Minibinder variants against a bacterial DUF503 domain-containing protein

The binder covered a patch of strands, neighbouring loops and part of a helix on its target, a bacterial DUF503 domain-containing protein. This surface offered a short hydrophobic stretch bordered by acidic and basic side chains, and the 89-residue binder faced it with its second and third helices. All structures and outcomes here came from prediction, and none was measured.

Target sequence: MIIGSCSIELHLPESESLKDKRQIIKSVKDRIRNKFNVSIAEVDGNDLWQRAVLAACVVANDKKFANQVLAQVVEQVKRERSVVLLDYHLEIY

Starting design: GKKEAAEELKKIFKKAVKLPAQERNEFVRKIVKMAEEYYKKRGEERAQLRFNRRLNEAFKGAKTGDDAPFDELTDEEAELMLEYAKKAQ

Folding the sequences together gives this model.
Amino acid sequence: MIIGSCSIELHLPESESLKDKRQIIKSVKDRIRNKFNVSIAEVDGNDLWQRAVLAACVVANDKKFANQVLAQVVEQVKRERSVVLLDYHLEIY
Amino acid sequence: GKKEAAEELKKIFKKAVKLPAQERNEFVRKIVKMAEEYYKKRGEERAQLRFNRRLNEAFKGAKTGDDAPFDELTDEEAELMLEYAKKAQ
Repeated sequence: MIIGSCSIELHLPESESLKDKRQIIKSVKDRIRNKFNVSIAEVDGNDLWQRAVLAACVVANDKKFANQVLAQVVEQVKRERSVVLLDYHLEIY
Repeated sequence: GKKEAAEELKKIFKKAVKLPAQERNEFVRKIVKMAEEYYKKRGEERAQLRFNRRLNEAFKGAKTGDDAPFDELTDEEAELMLEYAKKAQ
């Protein structure tokens, strides 16, 4: 059993409220969830309406496949027009 | 040099932070896009992420009057950021 995880730190330049942030992050999570077989959630963002941290997880039989799926998730985040990728950290167990 | 680039950049960013939100976002996105192209050619993804973070900190500093983020730019970051900021204006 292989578990992959990825934390993804984002800046949201268009967000001007927590409501804006909530809508932007929901849209990003929904697109990722629809394209990839991953669990994804916002895991940190503290009081900041222009910052968020997402986490994505995948269960697999193969470390290379888990890494490829999470790498593709990161590439999708780079294509999202409403966010700027600041950092990510990928681990395979 | 780096100090001259940082001072000119500071002036540009102090104007940019006062733009309406949509124009401000477009300015930032143009810089990020140009930096992405530069670092992708070099295979330097980590440098691109660091550039994005430092751009965010510099923009925040321009809004709050904190000059420290401009002093922390490397020579390369300051030169690229200034070049891209001029093109994005």

Step 1 was V32M, in binder helix 2, and it was inferior to the starting design by the score. The valine had rested against target V84, on the hydrophobic stretch. The variant could not be placed reliably on the target, so crowding by the longer methionine was only a possible explanation.

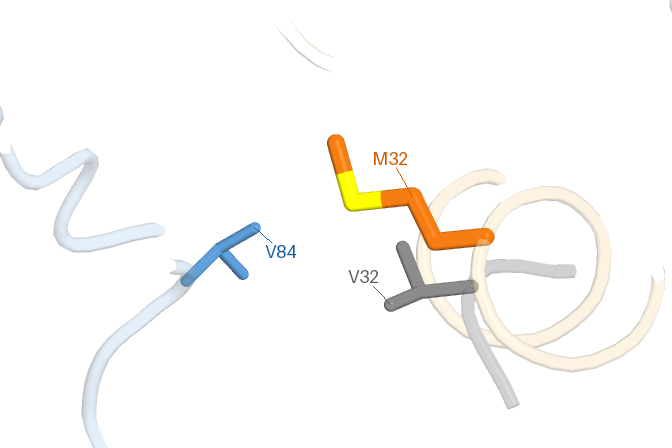
Binder mutation V32M beside target V84, with the old side chain in gray, the new one in orange and the target in blue. Dashes in these pictures mark polar contacts in a single prediction; the text goes by what most predictions agree on, which may be fewer bonds.

Step 2 tried N25D, also in helix 2, and the score again fell below that of the start. The asparagine had lain against target loop residues P13 and E14. No dependable binding arrangement emerged for the variant, perhaps because it brought a negative charge close to the target's E14.

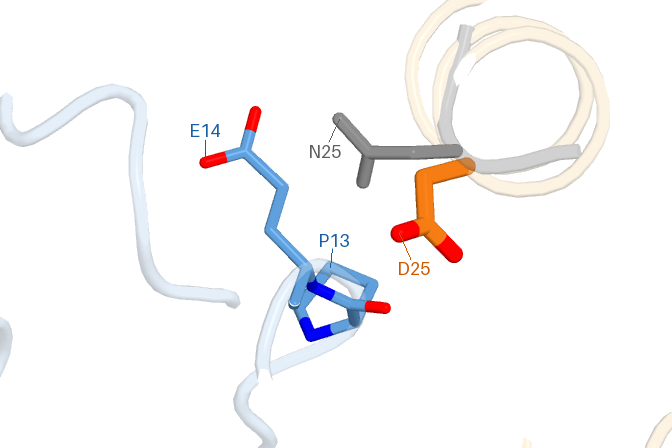
Binder mutation N25D, laid onto the earlier design's pose, with target P13 and E14.

In step 3, R29D in helix 2 proved inferior by the score. The arginine had leaned on target R81 and hydrogen-bonded to its backbone. Aspartate might have seemed a good partner for that basic residue, but it was probably too short to replace these contacts, and the modelled complex was uncertain.

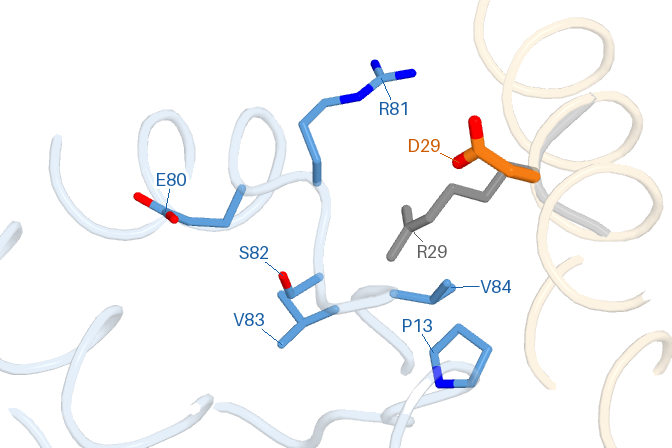
Binder mutation R29D, laid onto the earlier design's pose, with target P13 and E80 through V84.

Step 4 combined A21Y in helix 2 with E57F in helix 3, and by the score the pair was inferior to the start. Binder A21 had only grazed target E16, while binder E57 had formed a salt bridge with target R51. Phenylalanine could not keep that bridge, but with two mutations and no trustworthy placement, neither could be singled out.

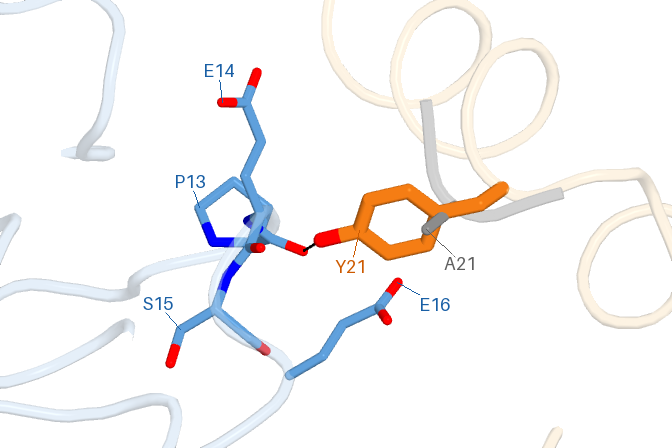
Binder mutation A21Y beside target P13, E14, S15 and E16.

Step 5, A21K, left the score about level. Where alanine had just reached target E16, lysine lay against target E14 and E16 and hydrogen-bonded to the E14 backbone. The added contacts on this acidic loop brought no clear predicted benefit, and the start remained the best design so far.

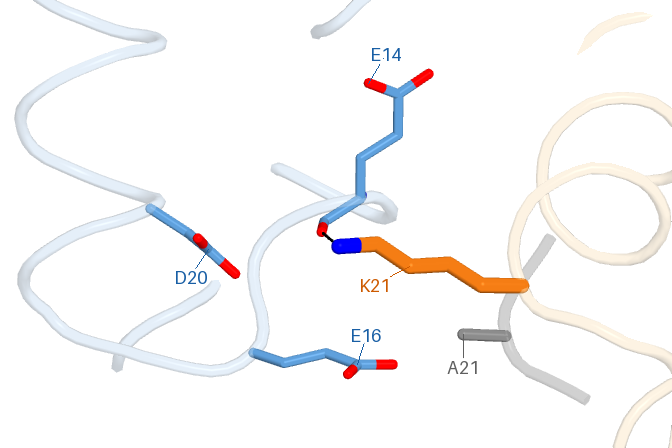
Binder mutation A21K with target E14, E16 and D20.

Step 6 changed two helix 3 residues, R46E and N52V, and gave a design inferior by the score. Binder R46 had made a salt bridge with target D87 and a hydrogen bond to the target Y88 backbone. Binder N52 had touched target V84 and hydrogen-bonded to the target L85 backbone. The variant had no reliable docked position, and either the charge reversal or the missing amide could have been responsible.

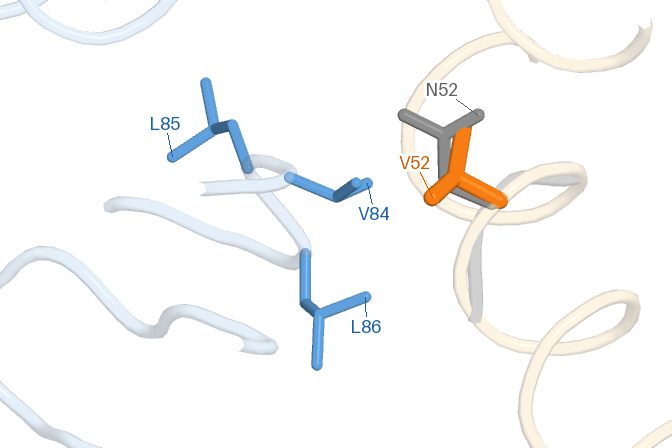
Binder mutation N52V, laid onto the earlier design's pose, with target V84, L85 and L86.

Step 7 introduced N56S in helix 3, which was far superior by the score. The asparagine had pressed against target H11 and hydrogen-bonded to it. Serine kept both interactions and added a hydrogen bond to target R51. In helix 2, binder R24 now met target E16 and binder V28 met target P13, suggesting that the smaller side chain let the whole binder settle more closely. This became the best design so far.

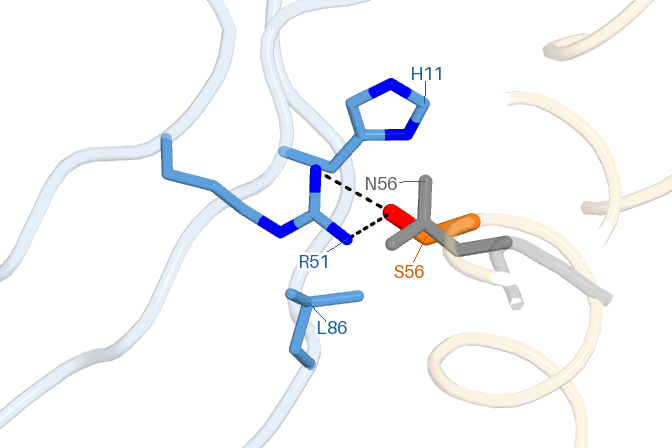
Binder mutation N56S with target H11, R51 and L86.

Step 8 added Q22K and N25G to helix 2 of that design, and the result was superior by the score. Binder position 22 only skimmed target E14 before and after. Glycine gave up most of the asparagine's contact with target P13 and E14, along with a hydrogen bond to the target R81 backbone. Binder R29 gained a salt bridge with target E14, while binder A21 lost its packing there. Removing a side chain may have let the loop sit differently, though the two mutations were never separated. Both were carried forward.

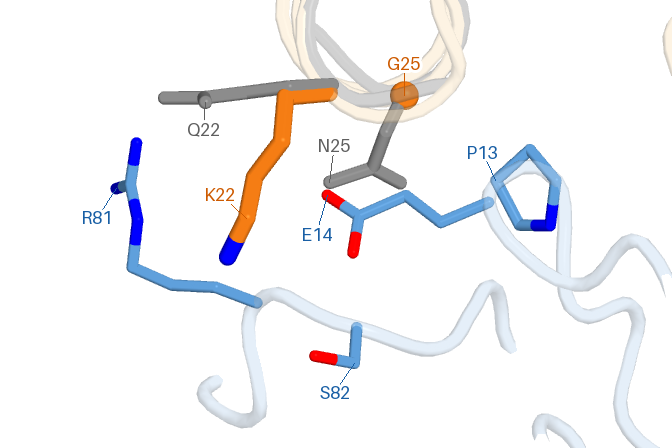
Binder mutations N25G and Q22K with target P13, E14, R81 and S82.

Step 9 made L49V in helix 3, and the score marked it as far inferior to the best design so far. Leucine had spanned target L85, L86 and Y88, whereas valine reached only Y88. Hydrophobic character alone was apparently not enough without the length to cover the strand.

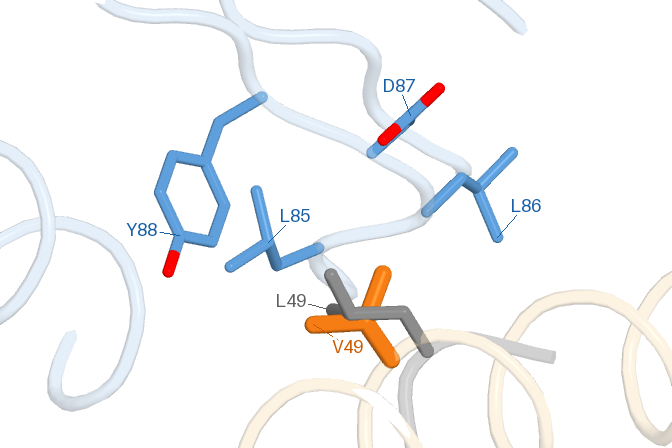
Binder mutation L49V against target L85, L86, D87 and Y88.

With R29Y, step 10 produced a design superior by the score. Arginine had offered a salt bridge to target E14 and a hydrogen bond to the target R81 backbone, but it also held its positive charge near that of R81. Tyrosine kept only the packing against R81. Taken with the earlier aspartate result, this suggested that a large side chain mattered here and served better without the repulsion. The mutation was kept.

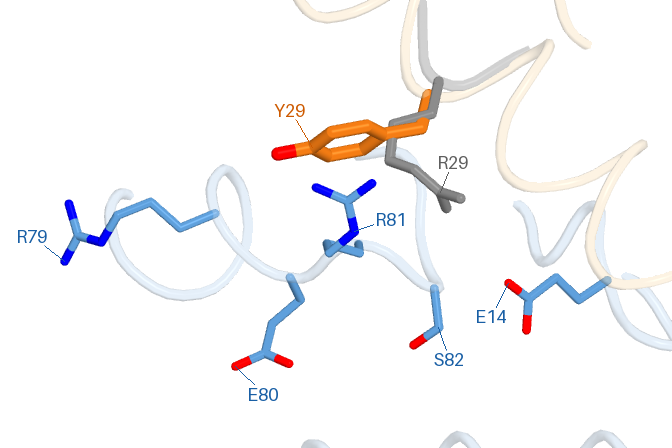
Binder mutation R29Y with target E14 and R79 through S82.

Step 11 tested L49N on this new best design so far, and it was far inferior by the score. Leucine had covered target L85, L86, D87 and Y88, and asparagine made only glancing contact with all four. As with valine, a shorter side chain seemed to leave the strand uncovered, and this one was polar as well.

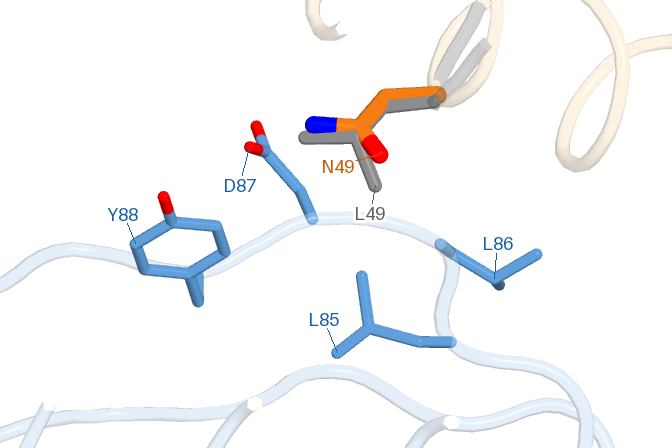
Binder mutation L49N against target L85 through Y88.

Step 12 paired E45L with R53N in helix 3, for a far inferior score. Binder E45 had formed a salt bridge with target K78 and had both packed against and hydrogen-bonded to target Y88, although it sat near the like charge of target E75. Leucine found no lasting contact. At binder position 53, asparagine still touched target L86 and bonded to its backbone, but the salt bridge to target E9 was gone. Binder L49 also slipped off target L86. Either mutation, or both, could have caused the drop.

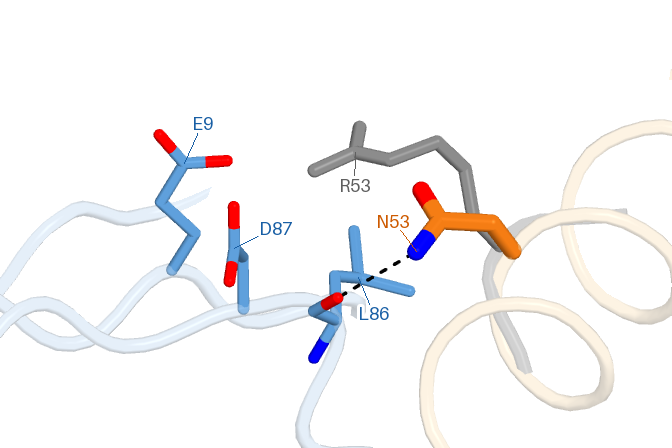
Binder mutation R53N with target E9, L86 and D87.

Step 13, R53A alone, was inferior by the score. Alanine lost the salt bridge to target E9 and most of the contact with target L86, and binder L49 no longer lay against target D87. These losses appeared to outweigh any relief from removing a positive charge near target R51.

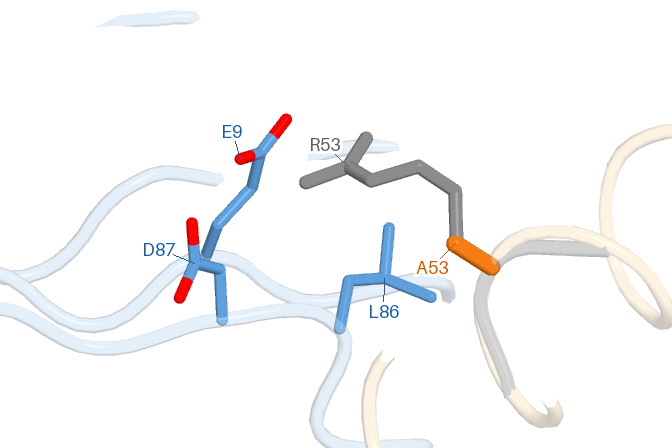
Binder mutation R53A with target E9, L86 and D87.

In step 14, G25Q and L49K together came out far inferior by the score. The glycine had sat lightly by target P13 and E14, and the leucine had covered target L85 through Y88. Prediction yielded no convincing complex. A charge on the hydrophobic stretch was a plausible cause, given the other results at binder position 49, but the restored bulk at position 25 may have contributed.

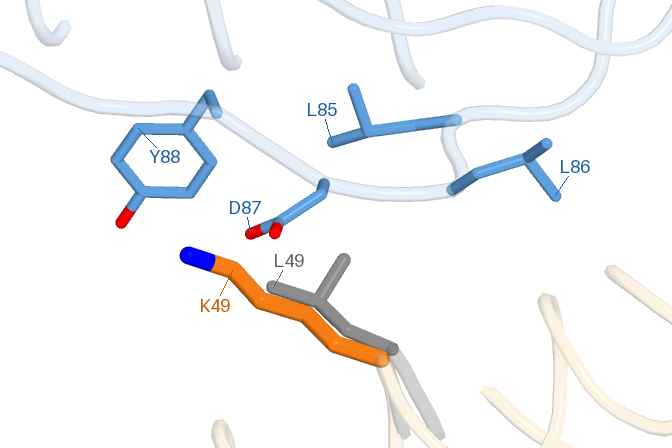
Binder mutation L49K, laid onto the earlier design's pose, with target L85 through Y88.

Step 15 brought in A21L and N52R, and by the score this variant was far inferior. Leucine touched target E14 and E16, as alanine did in the best design so far. Arginine kept the hydrogen bond to the target L85 backbone but lost the packing against target V84. Binder R24 also lost its hydrogen bonds to the backbone of target P13 and E14 and its packing against E16. Either larger side chain could have disturbed the fit.

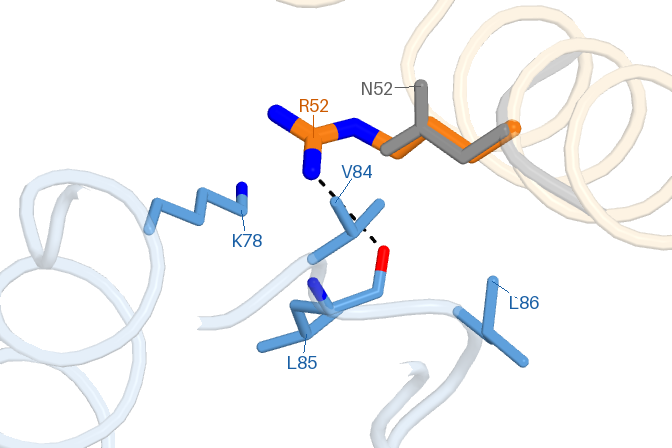
Binder mutation N52R with target K78, V84, L85 and L86.

Step 16 made the single mutation N52S, which was also far inferior by the score. The asparagine had contacted target V84 while bonding to the target L85 backbone, and with serine the binder's position became uncertain. Serine was probably too short to do both jobs, even though the same substitution had helped at binder position 56.

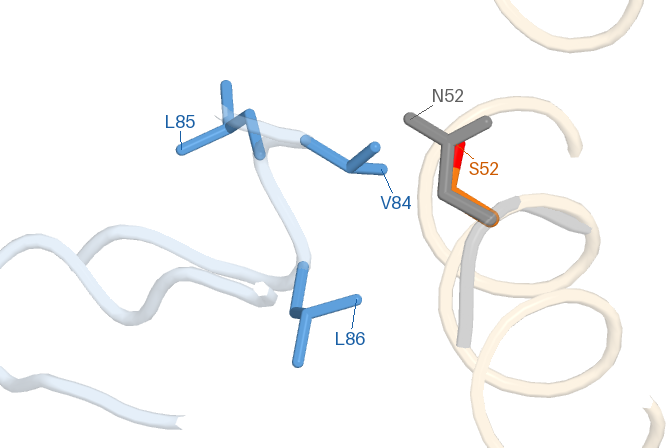
Binder mutation N52S, laid onto the earlier design's pose, with target V84, L85 and L86.

The best design overall was the one from step 10, carrying Q22K, N25G, R29Y and N56S. It was far superior to the start by the score, and its interface was predicted with confidence.

Final design: GKKEAAEELKKIFKKAVKLPAKERGEFVYKIVKMAEEYYKKRGEERAQLRFNRRLSEAFKGAKTGDDAPFDELTDEEAELMLEYAKKAQ

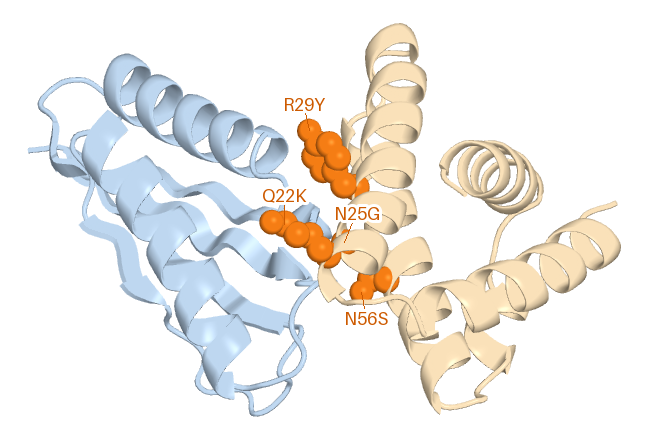
The whole final complex, with the target in pale blue, the binder in pale orange and the side chains that differ from the start as orange spheres.

Against this target, the predictions favored a binder anchored by helix 3 on the strand from target V84 to Y88. They preferred leucine at binder position 49 to span the strand, and asparagine at 52 to touch target V84 and bond to the backbone. A small polar serine at binder position 56, facing target H11 and R51, gave the largest predicted gain. Salt bridges surrounded this core, joining binder R53 to target E9, binder E45 to target K78 and binder E57 to target R51, though only R53 was tested alone.

On binder helix 2, the predictions favored valine over methionine at 32, a large uncharged tyrosine at 29 against target R81, and glycine at 25 together with lysine at 22. They disfavored aspartate at binder positions 25 and 29, shorter or polar replacements for binder L49, and removal of the binder's N52 amide or R53 side chain.